Exploring substitutions in a minibinder against a Hymenobacter DUF306 protein

The target was a DUF306 domain-containing protein from Hymenobacter.

Target sequence: MALLGSCKKEESSSSIQRTRWMLVQVEDFPVTLSSYSPTFSSYIQFNTDSKTEGLAPCNSFGGTYVLGTGTQLRITQQASTRTTCAAQNIEDRYLNALPRTTRYEISGRELRLFDAATPTPILVFSAAD

Starting minibinder: QLSKWKREVARLMDEYYETGDEKLLKKIRKIARKHGDEETQELFFEQLEELRKAYKEKLASEYFNKNNQ

Modelled complex:
Amino acid sequence: MALLGSCKKEESSSSIQRTRWMLVQVEDFPVTLSSYSPTFSSYIQFNTDSKTEGLAPCNSFGGTYVLGTGTQLRITQQASTRTTCAAQNIEDRYLNALPRTTRYEISGRELRLFDAATPTPILVFSAAD
Amino acid sequence: QLSKWKREVARLMDEYYETGDEKLLKKIRKIARKHGDEETQELFFEQLEELRKAYKEKLASEYFNKNNQ
């Protein structure tokens, strides 16, 4: 029973929690500018108090999340500020994808989020240093 | 999975941010028009608009720091 808590290895995968996950892809569209300025530094972080915090191209946002069995993930009750900017369509796709998420995969420094419908990730992030 | 042409556009955007070379913006638009549907083109063009703003902010910051001695 308790052995599941010690699973494979703490080294085999990064924890989804406490890491700042920098947005690098929305569906099949790259978001390559996120590393150059606060305006392009979109991210999400899954805090240990079951809260999310993040930055999208135009707005900040936050809410809650629930980890289920294995890699199951629900991202819920996200609220954002209401500023518009040129990247509104990218932001809308990003923020709308969050509540569609049902599971995640971590491989190295990459986090991939998936919905129930497709085998390809709907969001891809890279761990910040 | 990102297509090859989208990865090339992303690489050119990174190069623009480092160099400010306006010829790269023309190249990016040409590639996006050739390969992307209308929606995909719009997404790249709005990202280009934000990229130009970020570059202008970078230049302004560098000017301010240089003249604040």
């Amino acid at each position: 029973m308790a052995l599941l808590g010690s699973c494979k290895k703490e080294e085999s995968s990064s924890s989804i929690q406490r890491t700042r996950w920098m947005l690098v892809q929305v569906e099949d569209f790259p978001v390559t500018l996120s590393s150059y300025s606060p305006t392009f530094s979109s991210y999400i972080q899954f805090n240990t108090d079951s809260k999310t915090e993040g930055l999208a191209p135009c707005n900040s946002f936050g809410g809650t999340y629930v980890l289920g069995t294995g890699t199951q993930l629900r991202i819920t009750q996200q609220a954002s500020t209401r500023t518009t900017c040129a990247a509104q369509n990218i932001e809308d796709r990003y923020l709308n994808a969050l509540p569609r998420t049902t599971r995640y995969e971590i491989s190295g420094r990459e986090l991939r989020l998936f919905d129930a419908a497709t085998p390809t990730p709907i969001l891809v992030f890279s761990a910040a240093d | 999975q990102l297509s090859k042409w989208k990865r090339e556009v992303a690489r050119l955007m990174d190069e623009y941010y480092e160099t400010g070379d306006e010829k790269l913006l023309k190249k990016i638009r040409k590639i996006a028009r050739k390969h992307g549907d209308e929606e995909t083109q719009e997404l790249f063009f709005e990202q280009l608009e934000e990229l130009r703003k970020a570059y202008k902010e970078k230049l302004a910051s560098e000017y301010f720091n240089k003249n604040n001695q």

Every structure and binding effect described here was computed, not measured.

The first round tried E46Q. The binder's Glu46, in helix 3, rested against the target's Ala86, Ala87 and Asn89, and hydrogen-bonded to the Asn89 side chain and the backbone of Asn89 and Ile90. The predicted verdict was weaker binding. The variant could not be placed reliably on the target. Glutamine has similar reach but no charge, which suggested that the charge mattered.

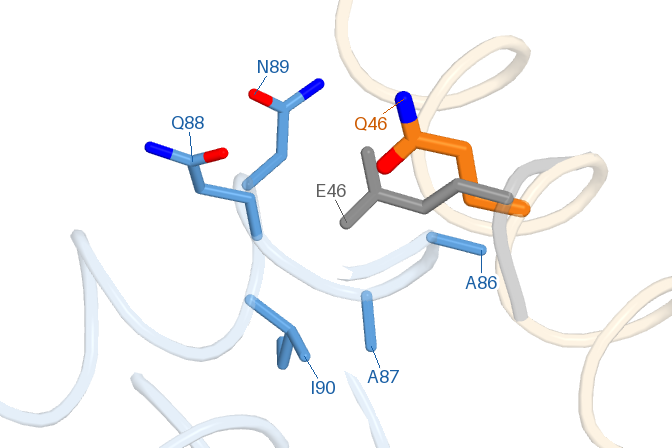
E46Q beside target residues Ala86 to Ile90, with the old side chain gray, the new one orange and the target blue. The close-ups each come from a single predicted structure, whose polar contacts are dashed; the text follows the consensus of the predictions, so the two can differ.

Round two made E39D, shortening a helix 3 glutamate that formed a salt bridge with the target's Arg93. The computed guess was that this weakened binding. No dependable binding mode emerged, but aspartate may have been too short to pair well with the arginine.

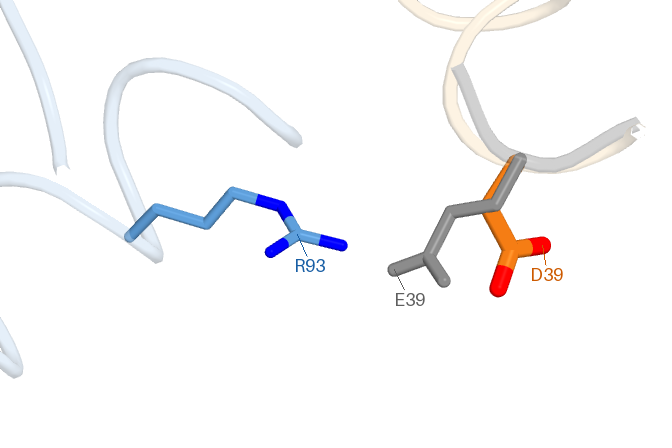
E39D laid onto the parent's pose, near target Arg93.

In round three, E46D shortened the glutamate that bonded to the target's Asn89 and Ile90. Once it was made, the predicted interaction was undermined. The binder's position became uncertain even though the charge remained, so length probably counted too.

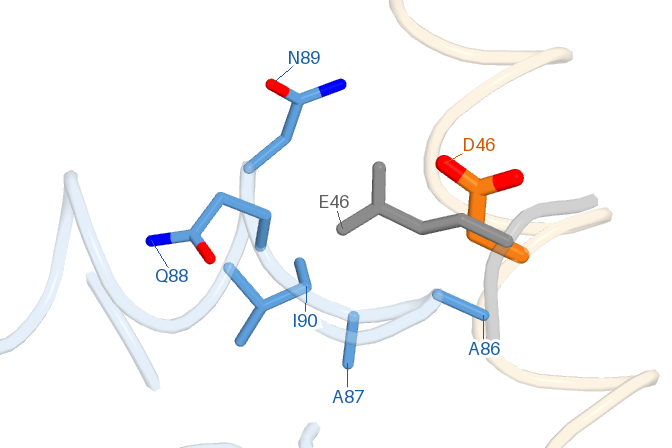
E46D beside target residues Ala86 to Ile90.

Round four paired L2I with E50K. The binder's Leu2, in a loop, touched the target's Gln25, Asp28, Phe29 and Pro30. Its Glu50, in helix 3, lay against the target's Phe40, Ala86 and Ala87 and hydrogen-bonded to the Ala86 backbone. The pair left the modelled hold looser. With no trustworthy structure, neither substitution could be singled out.

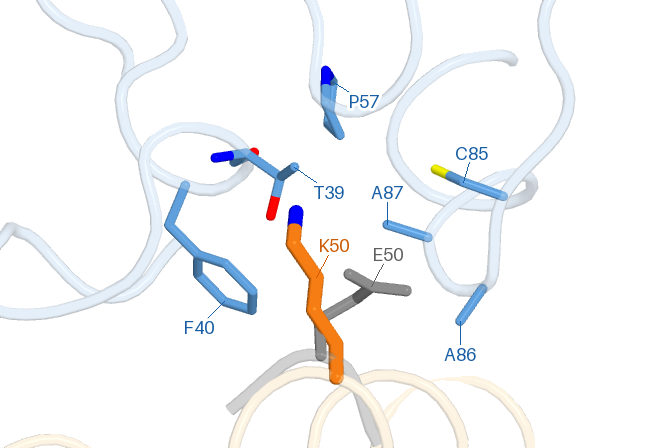
E50K near target Phe40, Cys85, Ala86 and Ala87.

Round five combined L43E and F44P in helix 3. Leu43 had contacted the target's Phe29, Asn89 and Arg93, and Phe44 its Phe29 and Pro30. Relative to the parent sequence, still the starting design, the variant was predicted to bind worse. Its contacts were unresolved, but either a charge on a hydrophobic surface or a proline within a helix could have been costly.

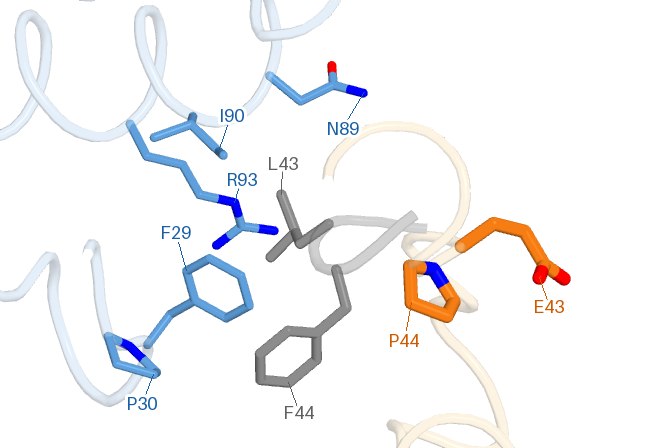
L43E and F44P laid onto the parent's pose, near target Phe29, Pro30, Asn89 and Arg93.

Round six tried E18Q and F44W. Glu18, in helix 1, only grazed the target's Tyr36, while the binder's Phe44 sat on the target's Phe29 and Pro30. The pair was computed to destabilize binding. The complex was poorly defined. Tryptophan may have been too bulky, though it was not tested alone.

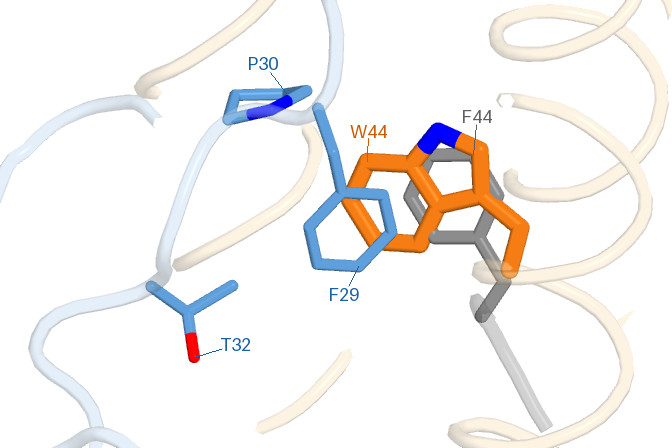
F44W near target Phe29, Pro30 and Thr32.

Round seven brought D14H and E50M. Asp14, in helix 1, touched and hydrogen-bonded to the target's Tyr36, and the binder's Glu50 faced the target's Phe40, Ala86 and Ala87. The prediction was much stronger binding, and both substitutions entered the parent sequence. His14 stayed against Tyr36, while Met50 gave up the backbone hydrogen bond but extended its packing to the target's Leu33 and Cys85. Methionine plausibly suited this nonpolar patch better than a charged group did, although the gain belonged to the pair.

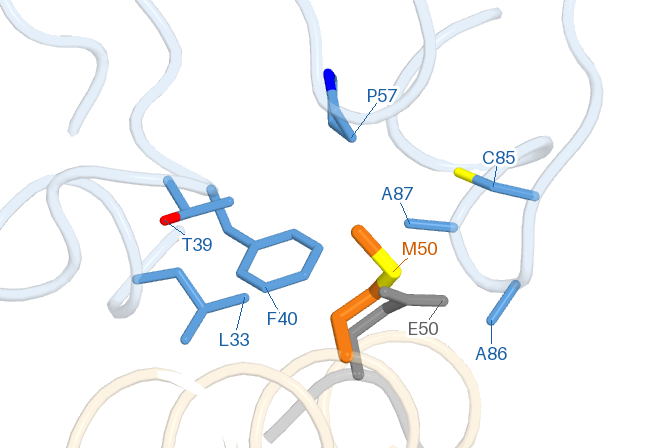
E50M among target Leu33, Phe40, Cys85, Ala86 and Ala87.

Round eight made E38K, at a helix 3 position with no lasting contact with the target. With the charge reversed, the predicted interaction was strengthened, and the substitution was kept. Lys38 made no consistent contact either, so the contacts did not explain the gain.

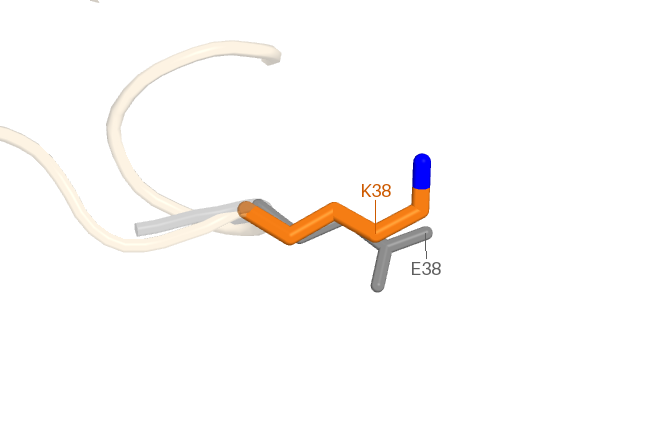
E38K, with no target residue close enough to draw.

Round nine tried E46D on the updated parent sequence, where Glu46 still bonded to the target's Asn89 and Ile90. It left the predicted hold far looser. Asp46 touched only the target's Ala86 and made none of those hydrogen bonds, and the binder's Gln47 also lost a bond to the target's Thr32. The shorter side chain apparently could not span the gap.

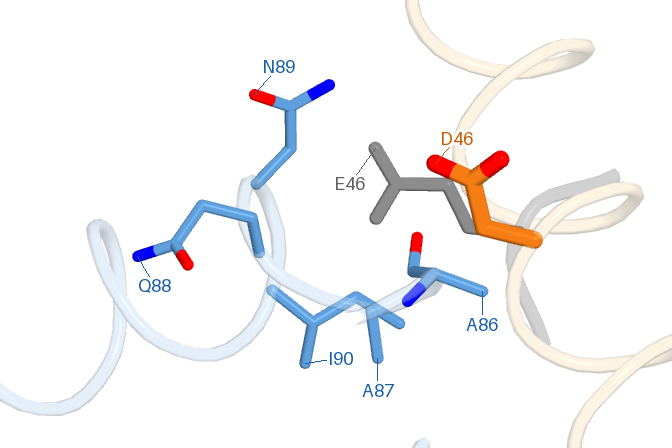
E46D in the updated binder, beside target residues Ala86 to Ile90.

Round ten tested K6F in helix 1. Lys6 formed a salt bridge with the target's Asp28, hydrogen-bonded to its backbone and leaned on nearby Pro30. Compared with the parent sequence, the variant was expected to bind far worse. It found no convincing placement, perhaps because phenylalanine could supply neither polar interaction.

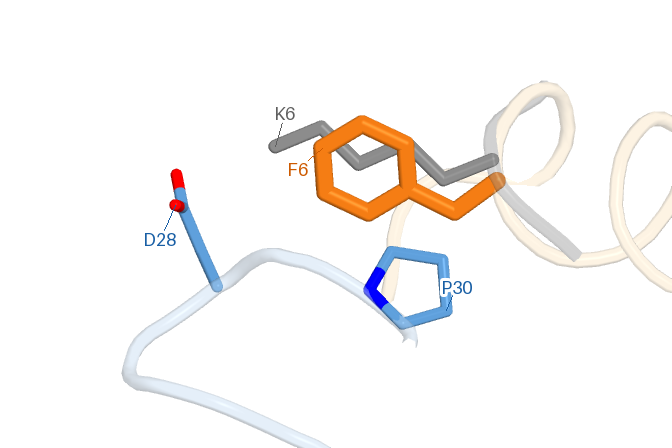
K6F laid onto the parent's pose, near target Asp28 and Pro30.

Round eleven made M13E, replacing a helix 1 methionine that rested on the target's Thr32. The computed verdict was more stable binding, and the substitution was carried forward. Glu13 kept the contact and added a hydrogen bond to Thr32, a likely source of the gain. Elsewhere, the binder's Tyr17 gained a bond to the target's Tyr36 backbone, and its Leu2 lost touch with the target's Asp28.

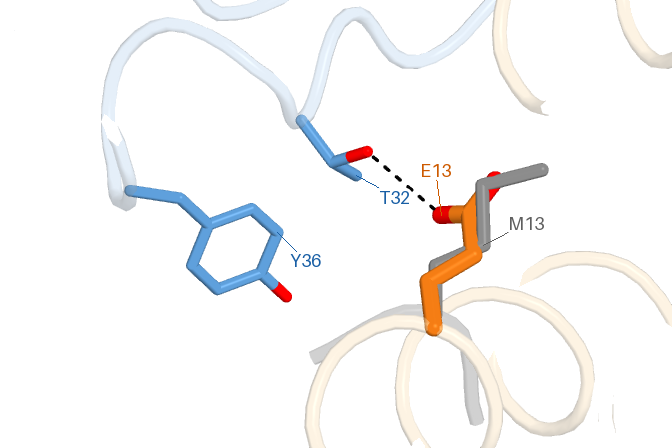
M13E near target Thr32 and Tyr36.

Round twelve combined K4A and A10V in helix 1. Lys4 had no regular partner on the target, and Ala10 just brushed the target's Thr32 and Tyr36. The computed guess was stronger binding, so both were retained. Ala4 had no steady contact either, while Val10 settled against the target's Pro30 and Thr32, and the binder's Lys6 came off Pro30. Valine may have filled a small gap, though its effect was not isolated.

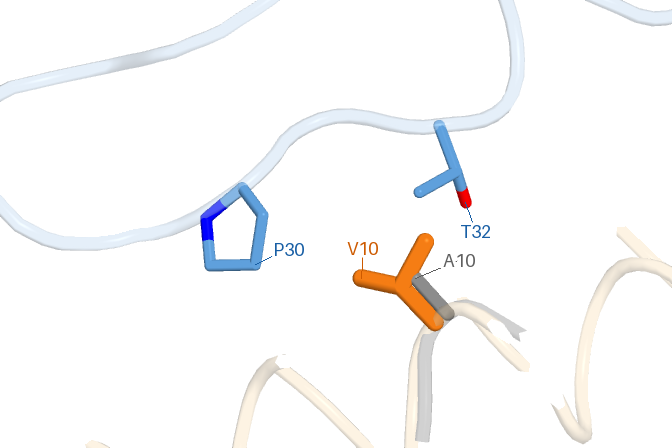
A10V near target Pro30 and Thr32.

Round thirteen paired F44M with E46L, changing the ring on the target's Phe29 and Pro30 and the glutamate bonded to its Asn89 and Ile90. Once both were made, the modelled interaction was severely undermined. Met44 kept the same partners, but Leu46 touched only the target's Ala86 and Ala87, and the binder's Met50 slipped off Ala86. The missing hydrogen bonds were the likeliest cause, though Met44 could have contributed.

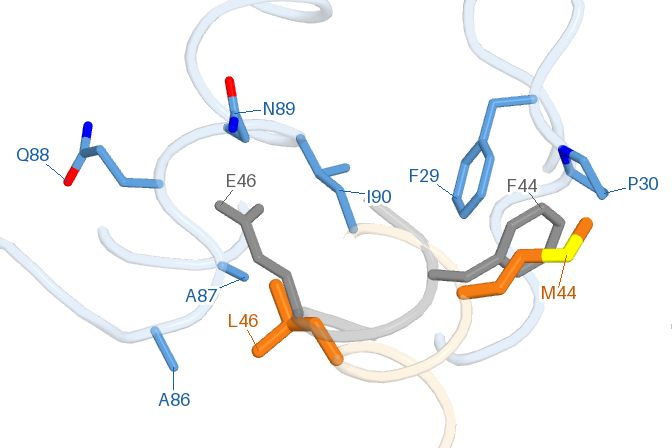
E46L and F44M near target Phe29, Pro30 and Ala86 to Ile90.

Round fourteen tried E46K, reversing the charge that faced the target's Asn89 and Ile90 backbone. This left the predicted grip far looser than that of the parent sequence. Lys46 contacted only the target's Ala86. Lysine cannot accept hydrogen bonds from backbone NH groups, and all the variants here fitted a need for both glutamate's charge and its reach.

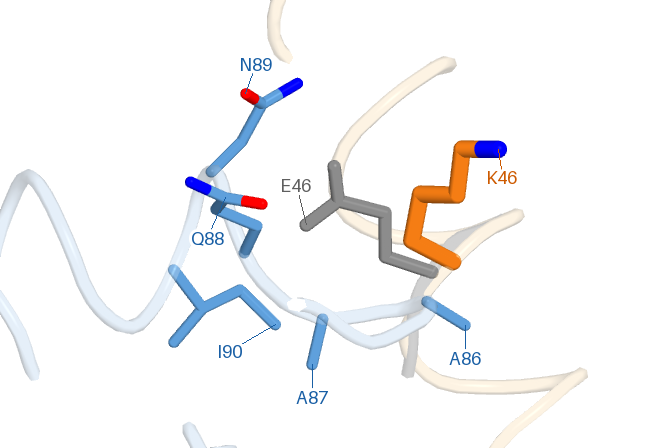
E46K beside target residues Ala86 to Ile90.

Round fifteen made Q47D and E57L in helix 3. Gln47 nestled among the target's Phe29, Val31, Thr32 and Leu33, hydrogen-bonding to the Pro30 and Thr32 backbone and the Thr32 side chain. The binder's Glu57 skimmed the target's Thr39 and Phe40. Relative to the parent sequence, predicted binding was far worse. No reliable arrangement emerged, but Q47D seemed the likelier cause, since aspartate is shorter and lacks glutamine's hydrogen-bond donor.

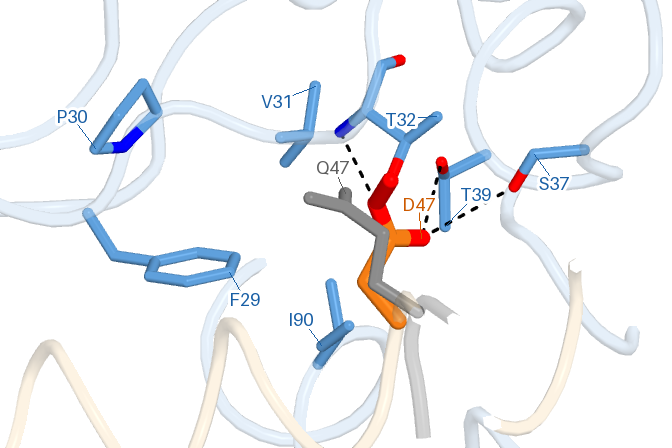
Q47D near target Phe29, Pro30, Val31 and Thr32.

Round sixteen tested M50W and A54M in helix 3. Met50 covered the target's Leu33, Phe40 and Cys85 to Ala87, and the binder's Ala54 also touched Phe40. The predicted verdict was weaker binding. Trp50 lost Cys85, while Met54 spread onto the target's Leu33, Tyr36 and Ser37. The contacts did not clearly explain the result, though the larger side chains may have crowded the patch.

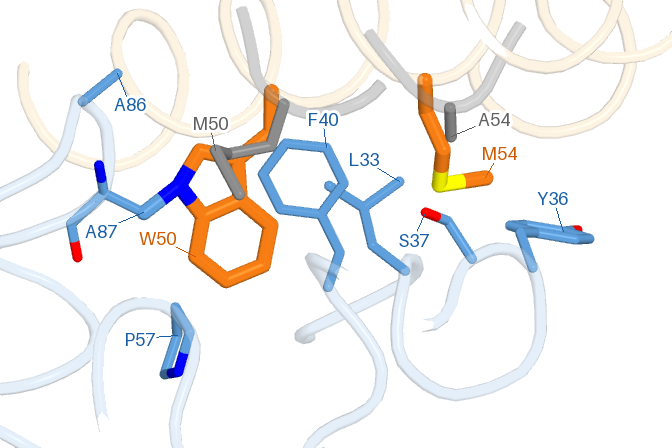
M50W and A54M near target Leu33, Tyr36, Phe40 and Ala86.

The best design came from round twelve. It carried K4A, A10V, M13E, D14H, E38K and E50M, had a confidently modelled interface and was predicted to bind far better than the starting design.

Final sequence: QLSAWKREVVRLEHEYYETGDEKLLKKIRKIARKHGDKETQELFFEQLEMLRKAYKEKLASEYFNKNNQ

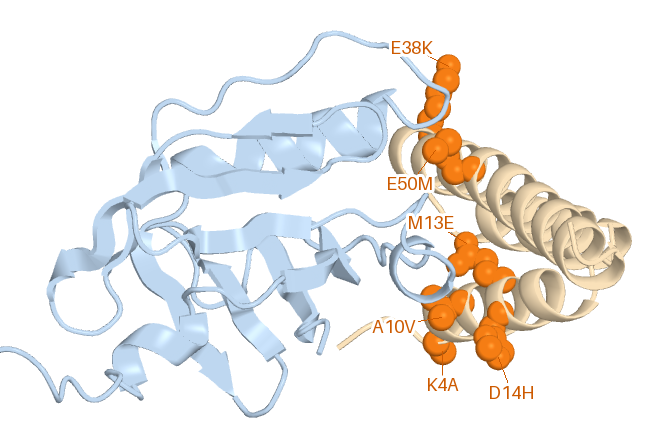
The final complex, with the target pale blue, the binder pale orange and the substituted side chains as orange spheres.

On binder helix 3, the predictions favored polar anchors with the reach to meet their partners: glutamate at 46 for the target's Asn89 and Ile90 backbone, glutamate at 39 for its Arg93, and probably glutamine at 47 for its Pro30 and Thr32. Around these, paired substitutions pointed to hydrophobic side chains, with Leu43 and Phe44 over the target's Phe29, and Met50 against its Leu33, Phe40 and Cys85 to Ala87.

On helix 1, they favored lysine at 6 for the target's Asp28 and glutamate at 13 for its Thr32. Valine at 10, by the target's Pro30, and histidine at 14, by its Tyr36, were each supported only as part of a pair. Away from the interface, lysine was preferred to glutamate at 38. The predictions argued against shortening the polar anchors or removing their charges and, less certainly, against proline in helix 3, charge on the nonpolar patches and tryptophan at 44 or 50.